The binder covered a patch where a helix of the target runs beside a stretch of strand, exposing aromatic and aliphatic side chains among charged ones. The target was a polymerase beta nucleotidyltransferase domain-containing protein from Burkholderiales, and the binder a helical minibinder of 70 residues. None of these designs was made or assayed, so structures and outcomes alike are predictions.

Target sequence: MRKTSGVADVLTTALTPLEKQIAVAFIFGSVAQGRESATSDIDVMLIGSLGFDDAVRHLWPLQPSLSREINPQVFSCEQFAARVDEPFFRDVLGKPKLFLIGGNDELAELVGGEP

Starting binder: SEQEIIFDVLRESLRIFMREPIPPSMSKKEIEEIAREYVKEVAKKHGVSERYAEKALKELNRLIKFKLRQ

In silico complex, binder last:
Amino acid sequence: MRKTSGVADVLTTALTPLEKQIAVAFIFGSVAQGRESATSDIDVMLIGSLGFDDAVRHLWPLQPSLSREINPQVFSCEQFAARVDEPFFRDVLGKPKLFLIGGNDELAELVGGEP
Amino acid sequence: SEQEIIFDVLRESLRIFMREPIPPSMSKKEIEEIAREYVKEVAKKHGVSERYAEKALKELNRLIKFKLRQ
């Protein structure tokens, strides 16, 4: 079984050129839940001012060496905050995450942060 | 290399796709047709074989669904 920190480190390094444009980034889905197989897709949430094409530019080249597809979900902070009540976003927010940039405090700030 | 050629076509096609606002009324089939046209134009411009163009199109179609979630 491959350690998830290795994948997270690879992705974090690849995102370094974009880090000033990213408020929060995290792996979610089966990888974050510890249910991954060797071929599981890597679902990545990227929230900030970055463009979708920038995310693809930096992440897509990792796919051959990881032997896995990377599924980028890219939103502005405003887009994310406006959509947190939708089923997909509620599911993501309610399940484990492996943070690449930022953390739970930064994510809570994006969603209003109020109890 | 093959991966570099595919990525170059994918990257340019994606940039073209991102430049054009997607009308909310546009069907999934129409979006896929537009994606194919962009890949076809990019591949022709750069002399890229149909085999590599189809691989780039497969990747573009996969990635478009994540973009459309925005």

In the starting model, the binder's first helix lay along the target's helical surface from F52 to P64. Its third helix shared the target's F52 and W60 with the first, and reached across to the strand from I70 to F75. Each trial was judged against the baseline, the best design up to that point.

The first trial, K67Y, was predicted to hinder binding severely. K67, on the binder's third helix, had rested against the target's F52. A tyrosine might seem a natural partner for that ring, but the variant could not be placed reliably on the target, and the contacts did not show why. The starting design remained the baseline.

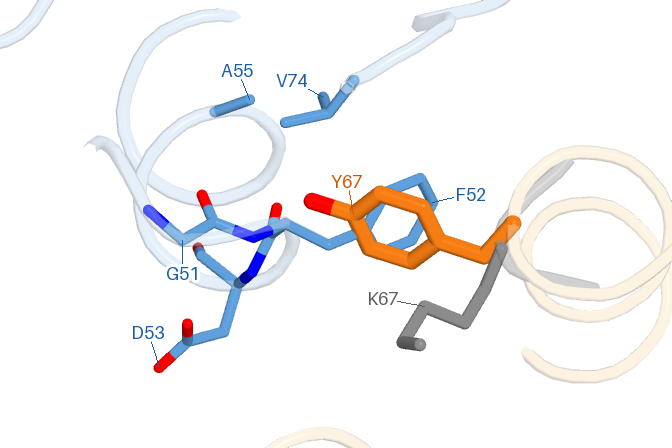
K67Y beside target F52, D53 and V74, with the old side chain in gray, the new one in orange and target residues in blue. Here and below, any dashes link polar atoms that lie close in one sampled model; the text goes by what most predictions agree on, which may be fewer bonds.

Predicted binding after Y38I was far better than that of the baseline. Position 38 lay on the binder's second helix, and neither tyrosine nor isoleucine made any consistent contact with the target. The effect may have been indirect, perhaps through the packing of the binder's own helices. Y38I was carried forward.

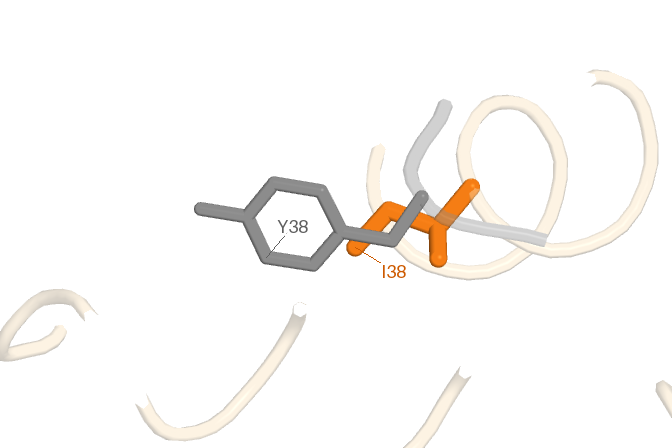
Y38I in the binder, with no target residue near enough to be drawn.

The L63G variant was expected to lose much of its affinity. The binder's L63 had nestled against the target's F52, V56 and P72, a hydrophobic cluster spanning helix and strand. With glycine there, no dependable binding mode emerged. Removing the side chain probably left a cavity, and glycine may also have loosened the third helix.

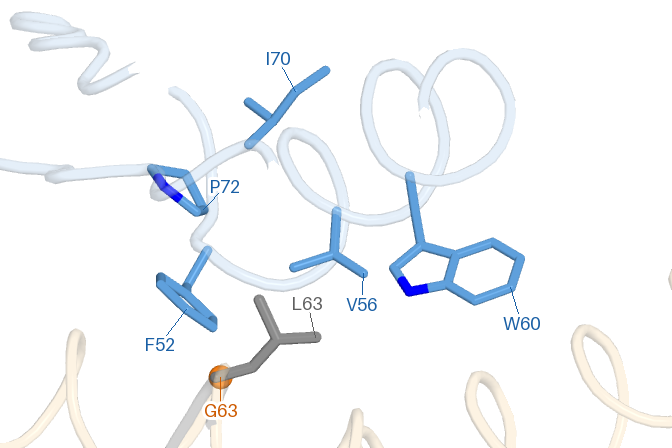
L63G among target F52, V56 and P72.

Tried again, now alongside I38, K67Y outperformed the baseline in predicted binding and was kept. The tyrosine lay against the target's F52, as the lysine had, presumably offering it a broader nonpolar face. Only Y38I distinguished this variant from that of the first trial, so the value of an interface substitution had depended on a residue outside the interface.

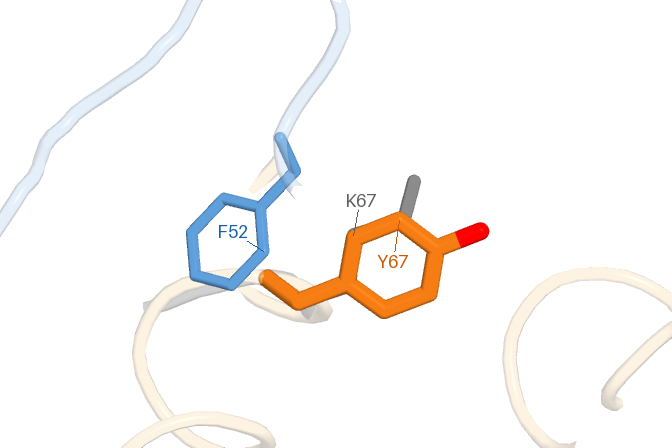
K67Y next to target F52.

For this binder, R62N was computed to weaken binding greatly. From the third helix, R62 had formed a salt bridge with the target's E69 and hydrogen bonds to its Q63, N71 and the backbone of I70. Asparagine is neutral and much shorter, so it probably could not span that network, and the modelled complex became uncertain.

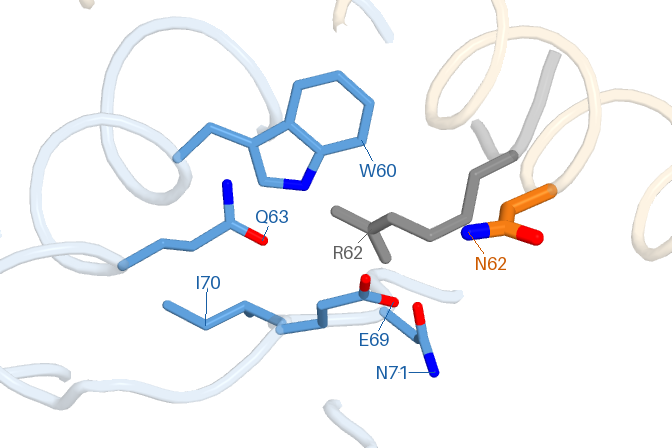
R62N with target Q63, E69, I70 and N71.

Modelled binding after L14F was far worse than the baseline's. L14, on the first helix, had fitted against the target's F52, D53 and V56, whereas the variant found no convincing placement. Both side chains are hydrophobic, so the likely difficulty was shape, with a rigid ring crowding a space that suited leucine.

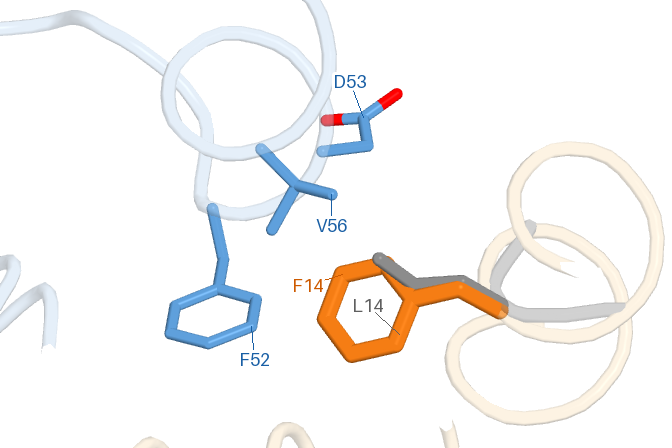
L14F facing target F52, D53 and V56.

The F7I variant was predicted to suffer a large loss of affinity. F7, also on the first helix, had lain across the target's R57, W60 and P61, where an aromatic ring can pair well with both arginine and tryptophan. The shorter, branched isoleucine presumably could not cover that surface, though its own contacts were too uncertain to read.

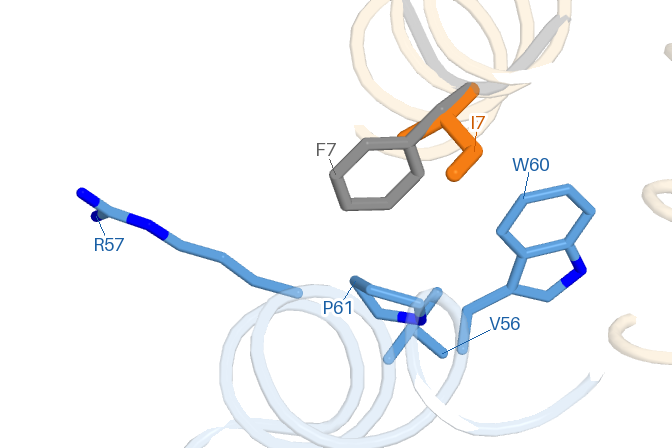
F7I near target R57, W60 and P61.

L10F underperformed the baseline by a wide margin in computed binding. The binder's L10, a helical turn from F7, had leaned on the target's W60. Phenylalanine gave no trustworthy arrangement of the complex. As at position 14, the extra bulk may have kept the first helix from seating against the target.

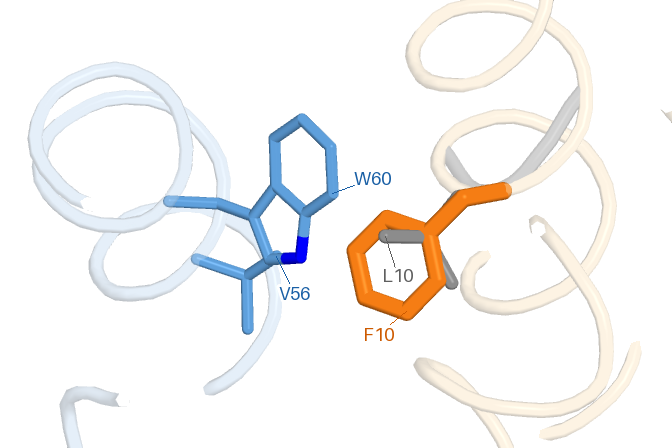
L10F beside target V56 and W60.

F7W was predicted to be roughly neutral for binding. Tryptophan kept the contacts with the target's R57 and W60 and exchanged P61 for V56, while the binder's R11 ceased to pack against R57. Set beside the isoleucine result, this suggested that an aromatic face mattered more here than its exact size. The baseline kept F7.

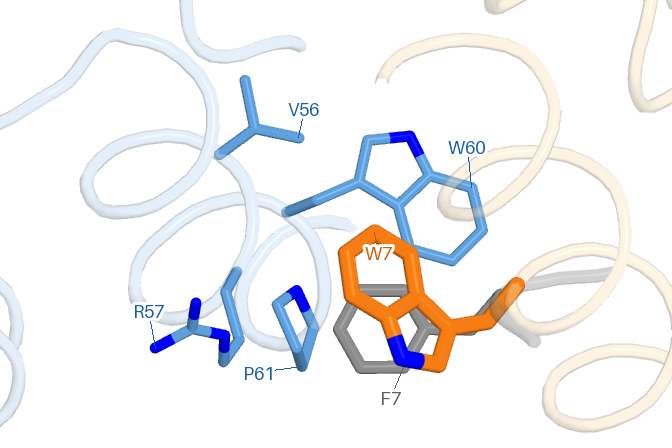
F7W with target V56, R57, W60 and P61.

After M18R, expected binding fell far below that of the baseline. M18, further along the first helix, had touched the target's F52 and D53. Arginine could in principle have paired with the aspartate, but no well-defined complex appeared to support that idea. Bringing a charge against F52 may have cost more than any such pairing returned.

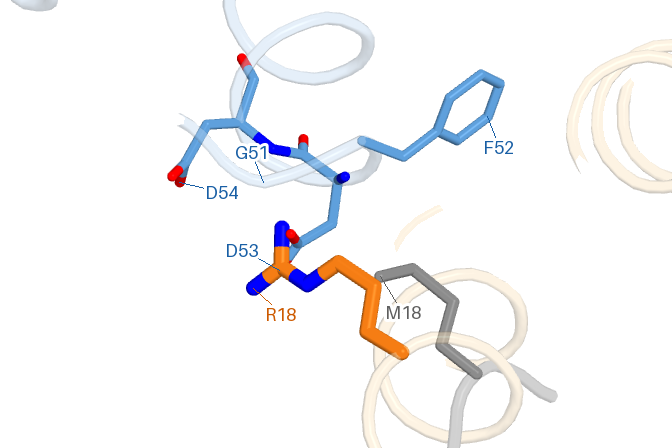
M18R near target F52, D53 and D54.

The Y67F variant was computed to keep about the affinity of the baseline. Phenylalanine met the target's F52 just as tyrosine had, implying that the ring did the work and the hydroxyl added little. Y67 stayed in the binder.

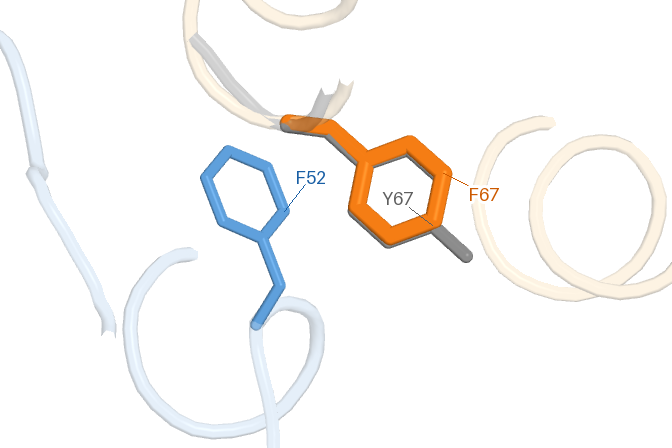
Y67F alongside target F52.

E59L fell well short of the baseline in predicted binding. E59, on the third helix, had both lain against the target's W60 and hydrogen-bonded to it, although it sat near the like charge of the target's E69. Leucine removed that charge but could not make the hydrogen bond, and the binder's position became unreliable. The bond was plausibly worth more than relief from the repulsion.

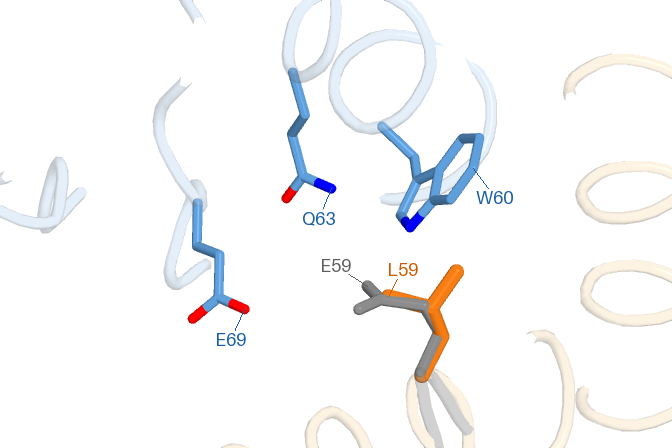
E59L with target W60, Q63 and E69.

Y67G was predicted to hinder binding strongly. Glycine left no side chain to meet the target's F52, and the model gave no firm placement. This fitted the idea that the ring was the useful part of tyrosine and phenylalanine, although a less stable helix could also have contributed.

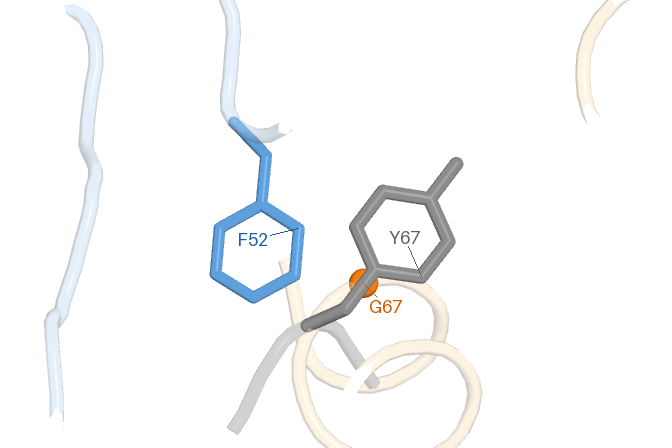
Y67G opposite target F52.

Computed binding after E59Y was much poorer than the baseline's. Tyrosine can form hydrogen bonds, but its hydroxyl sits at the end of a bulky ring and probably could not reproduce the glutamate's geometry at the target's W60. Like leucine, it yielded no credible complex, so the binder retained E59.

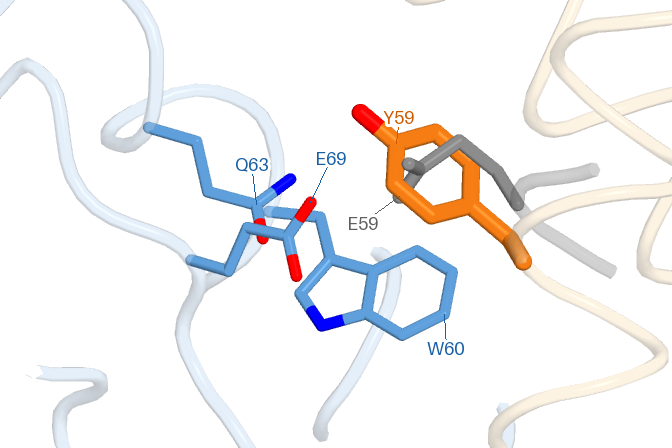
E59Y near target W60, Q63 and E69.

The F7L variant was expected to lose affinity heavily. Nothing dependable replaced the phenylalanine's contacts with the target's R57, W60 and P61. With leucine and isoleucine both faring badly and tryptophan tolerated, the simplest reading was that this position needed a flat aromatic ring as well as hydrophobicity.

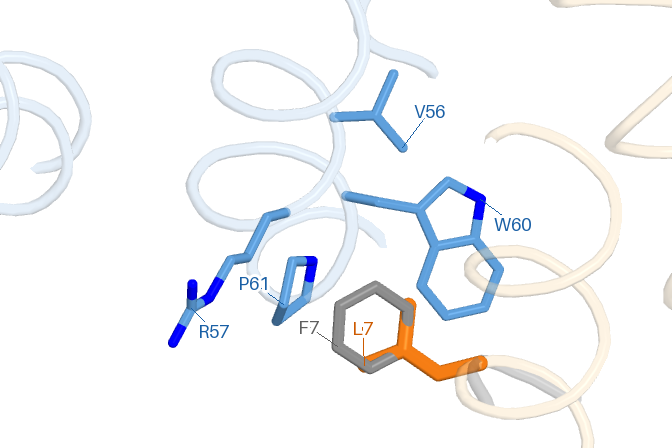
F7L facing target R57, W60 and P61.

R11M far outperformed the baseline in predicted binding. R11, on the first helix, had pressed against the target's R57, putting positive charges side by side. Methionine still touched R57 and also reached the target's D53 and V56, so the gain probably came from trading repulsion for wider packing. The binder's R15 now lay near R57, but any penalty from those like charges was evidently outweighed. R11M joined Y38I and K67Y in the baseline.

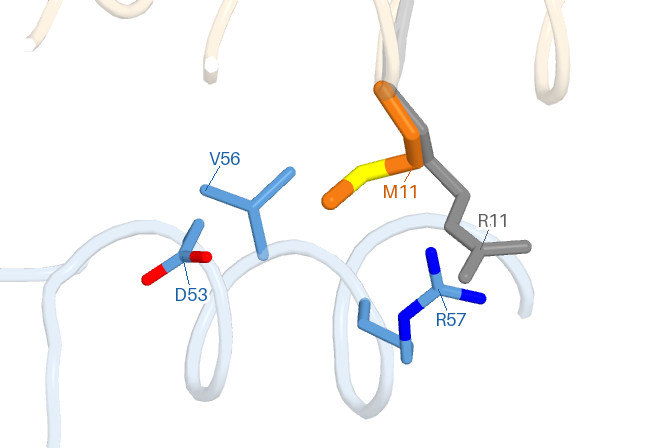
R11M with target D53, V56 and R57.

M11L was modelled as about neutral for binding. Leucine held on to the target's R57 but gave up D53 and V56. Elsewhere, the backbone of the binder's Q70 gained a hydrogen bond to the target's R83, and the binder's F66 lost touch with the target's P72. That leucine did as well with less packing hinted that removing the arginine's charge had been the main benefit at position 11. M11 was retained.

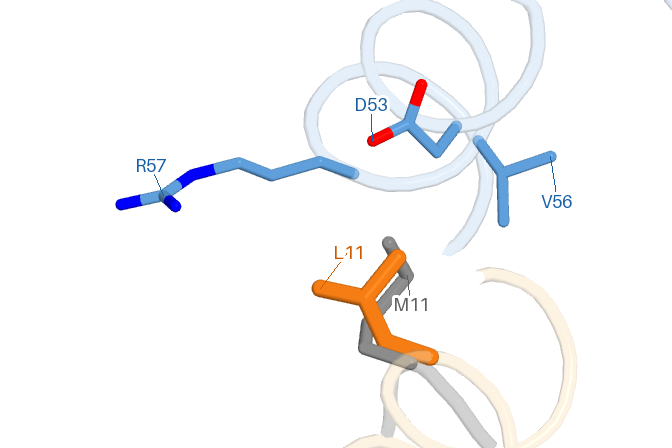
M11L beside target D53, V56 and R57.

R69L roughly matched the baseline in predicted binding. The binder's R69, at the end of the third helix, had rested on the target's F75 and F88 while its backbone hydrogen-bonded to R83. Leucine preserved only the backbone bond, and the binder's F66 again parted from the target's P72. The arginine's side-chain contacts therefore seemed dispensable, but the substitution was not adopted.

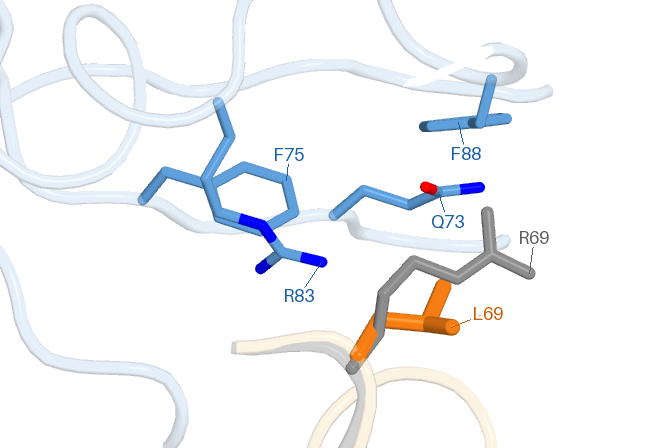
R69L among target Q73, F75, R83 and F88.

The best design overall was Y38I/K67Y/R11M, which had a confidently modelled interface and was predicted to bind far better than the start.

Final binder: SEQEIIFDVLMESLRIFMREPIPPSMSKKEIEEIAREIVKEVAKKHGVSERYAEKALKELNRLIKFYLRQ

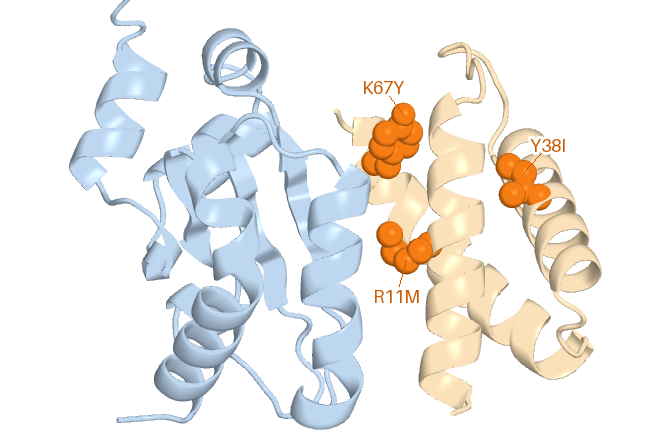
The whole final complex, with the target in pale blue, the binder in pale orange and its substituted side chains M11, I38 and Y67 as orange spheres.

Taken together, the predictions favored a binder that covered the target's F52, V56 and W60 with closely fitted nonpolar side chains. On the binder's first helix, that meant phenylalanine or tryptophan at 7, leucine over phenylalanine at 10 and 14, and methionine over arginine at 18. Position 11, facing the target's R57, did best with an uncharged methionine or leucine. On the third helix, the models preferred leucine at 63 and an aromatic ring at 67, though tyrosine there helped only once isoleucine occupied position 38, away from the interface.

The predictions also favored keeping the binder's polar anchors, with glutamate at 59 bonding to the target's W60 and arginine at 62 engaging the target's Q63, E69, I70 and N71. Binder position 69 was more forgiving, accepting leucine as readily as arginine. The things to avoid were glycine at 63 or 67, a branched aliphatic residue at 7, extra bulk at 10 or 14, arginine at 11 or 18, and replacements at 59 or 62 unlikely to preserve their hydrogen bonds.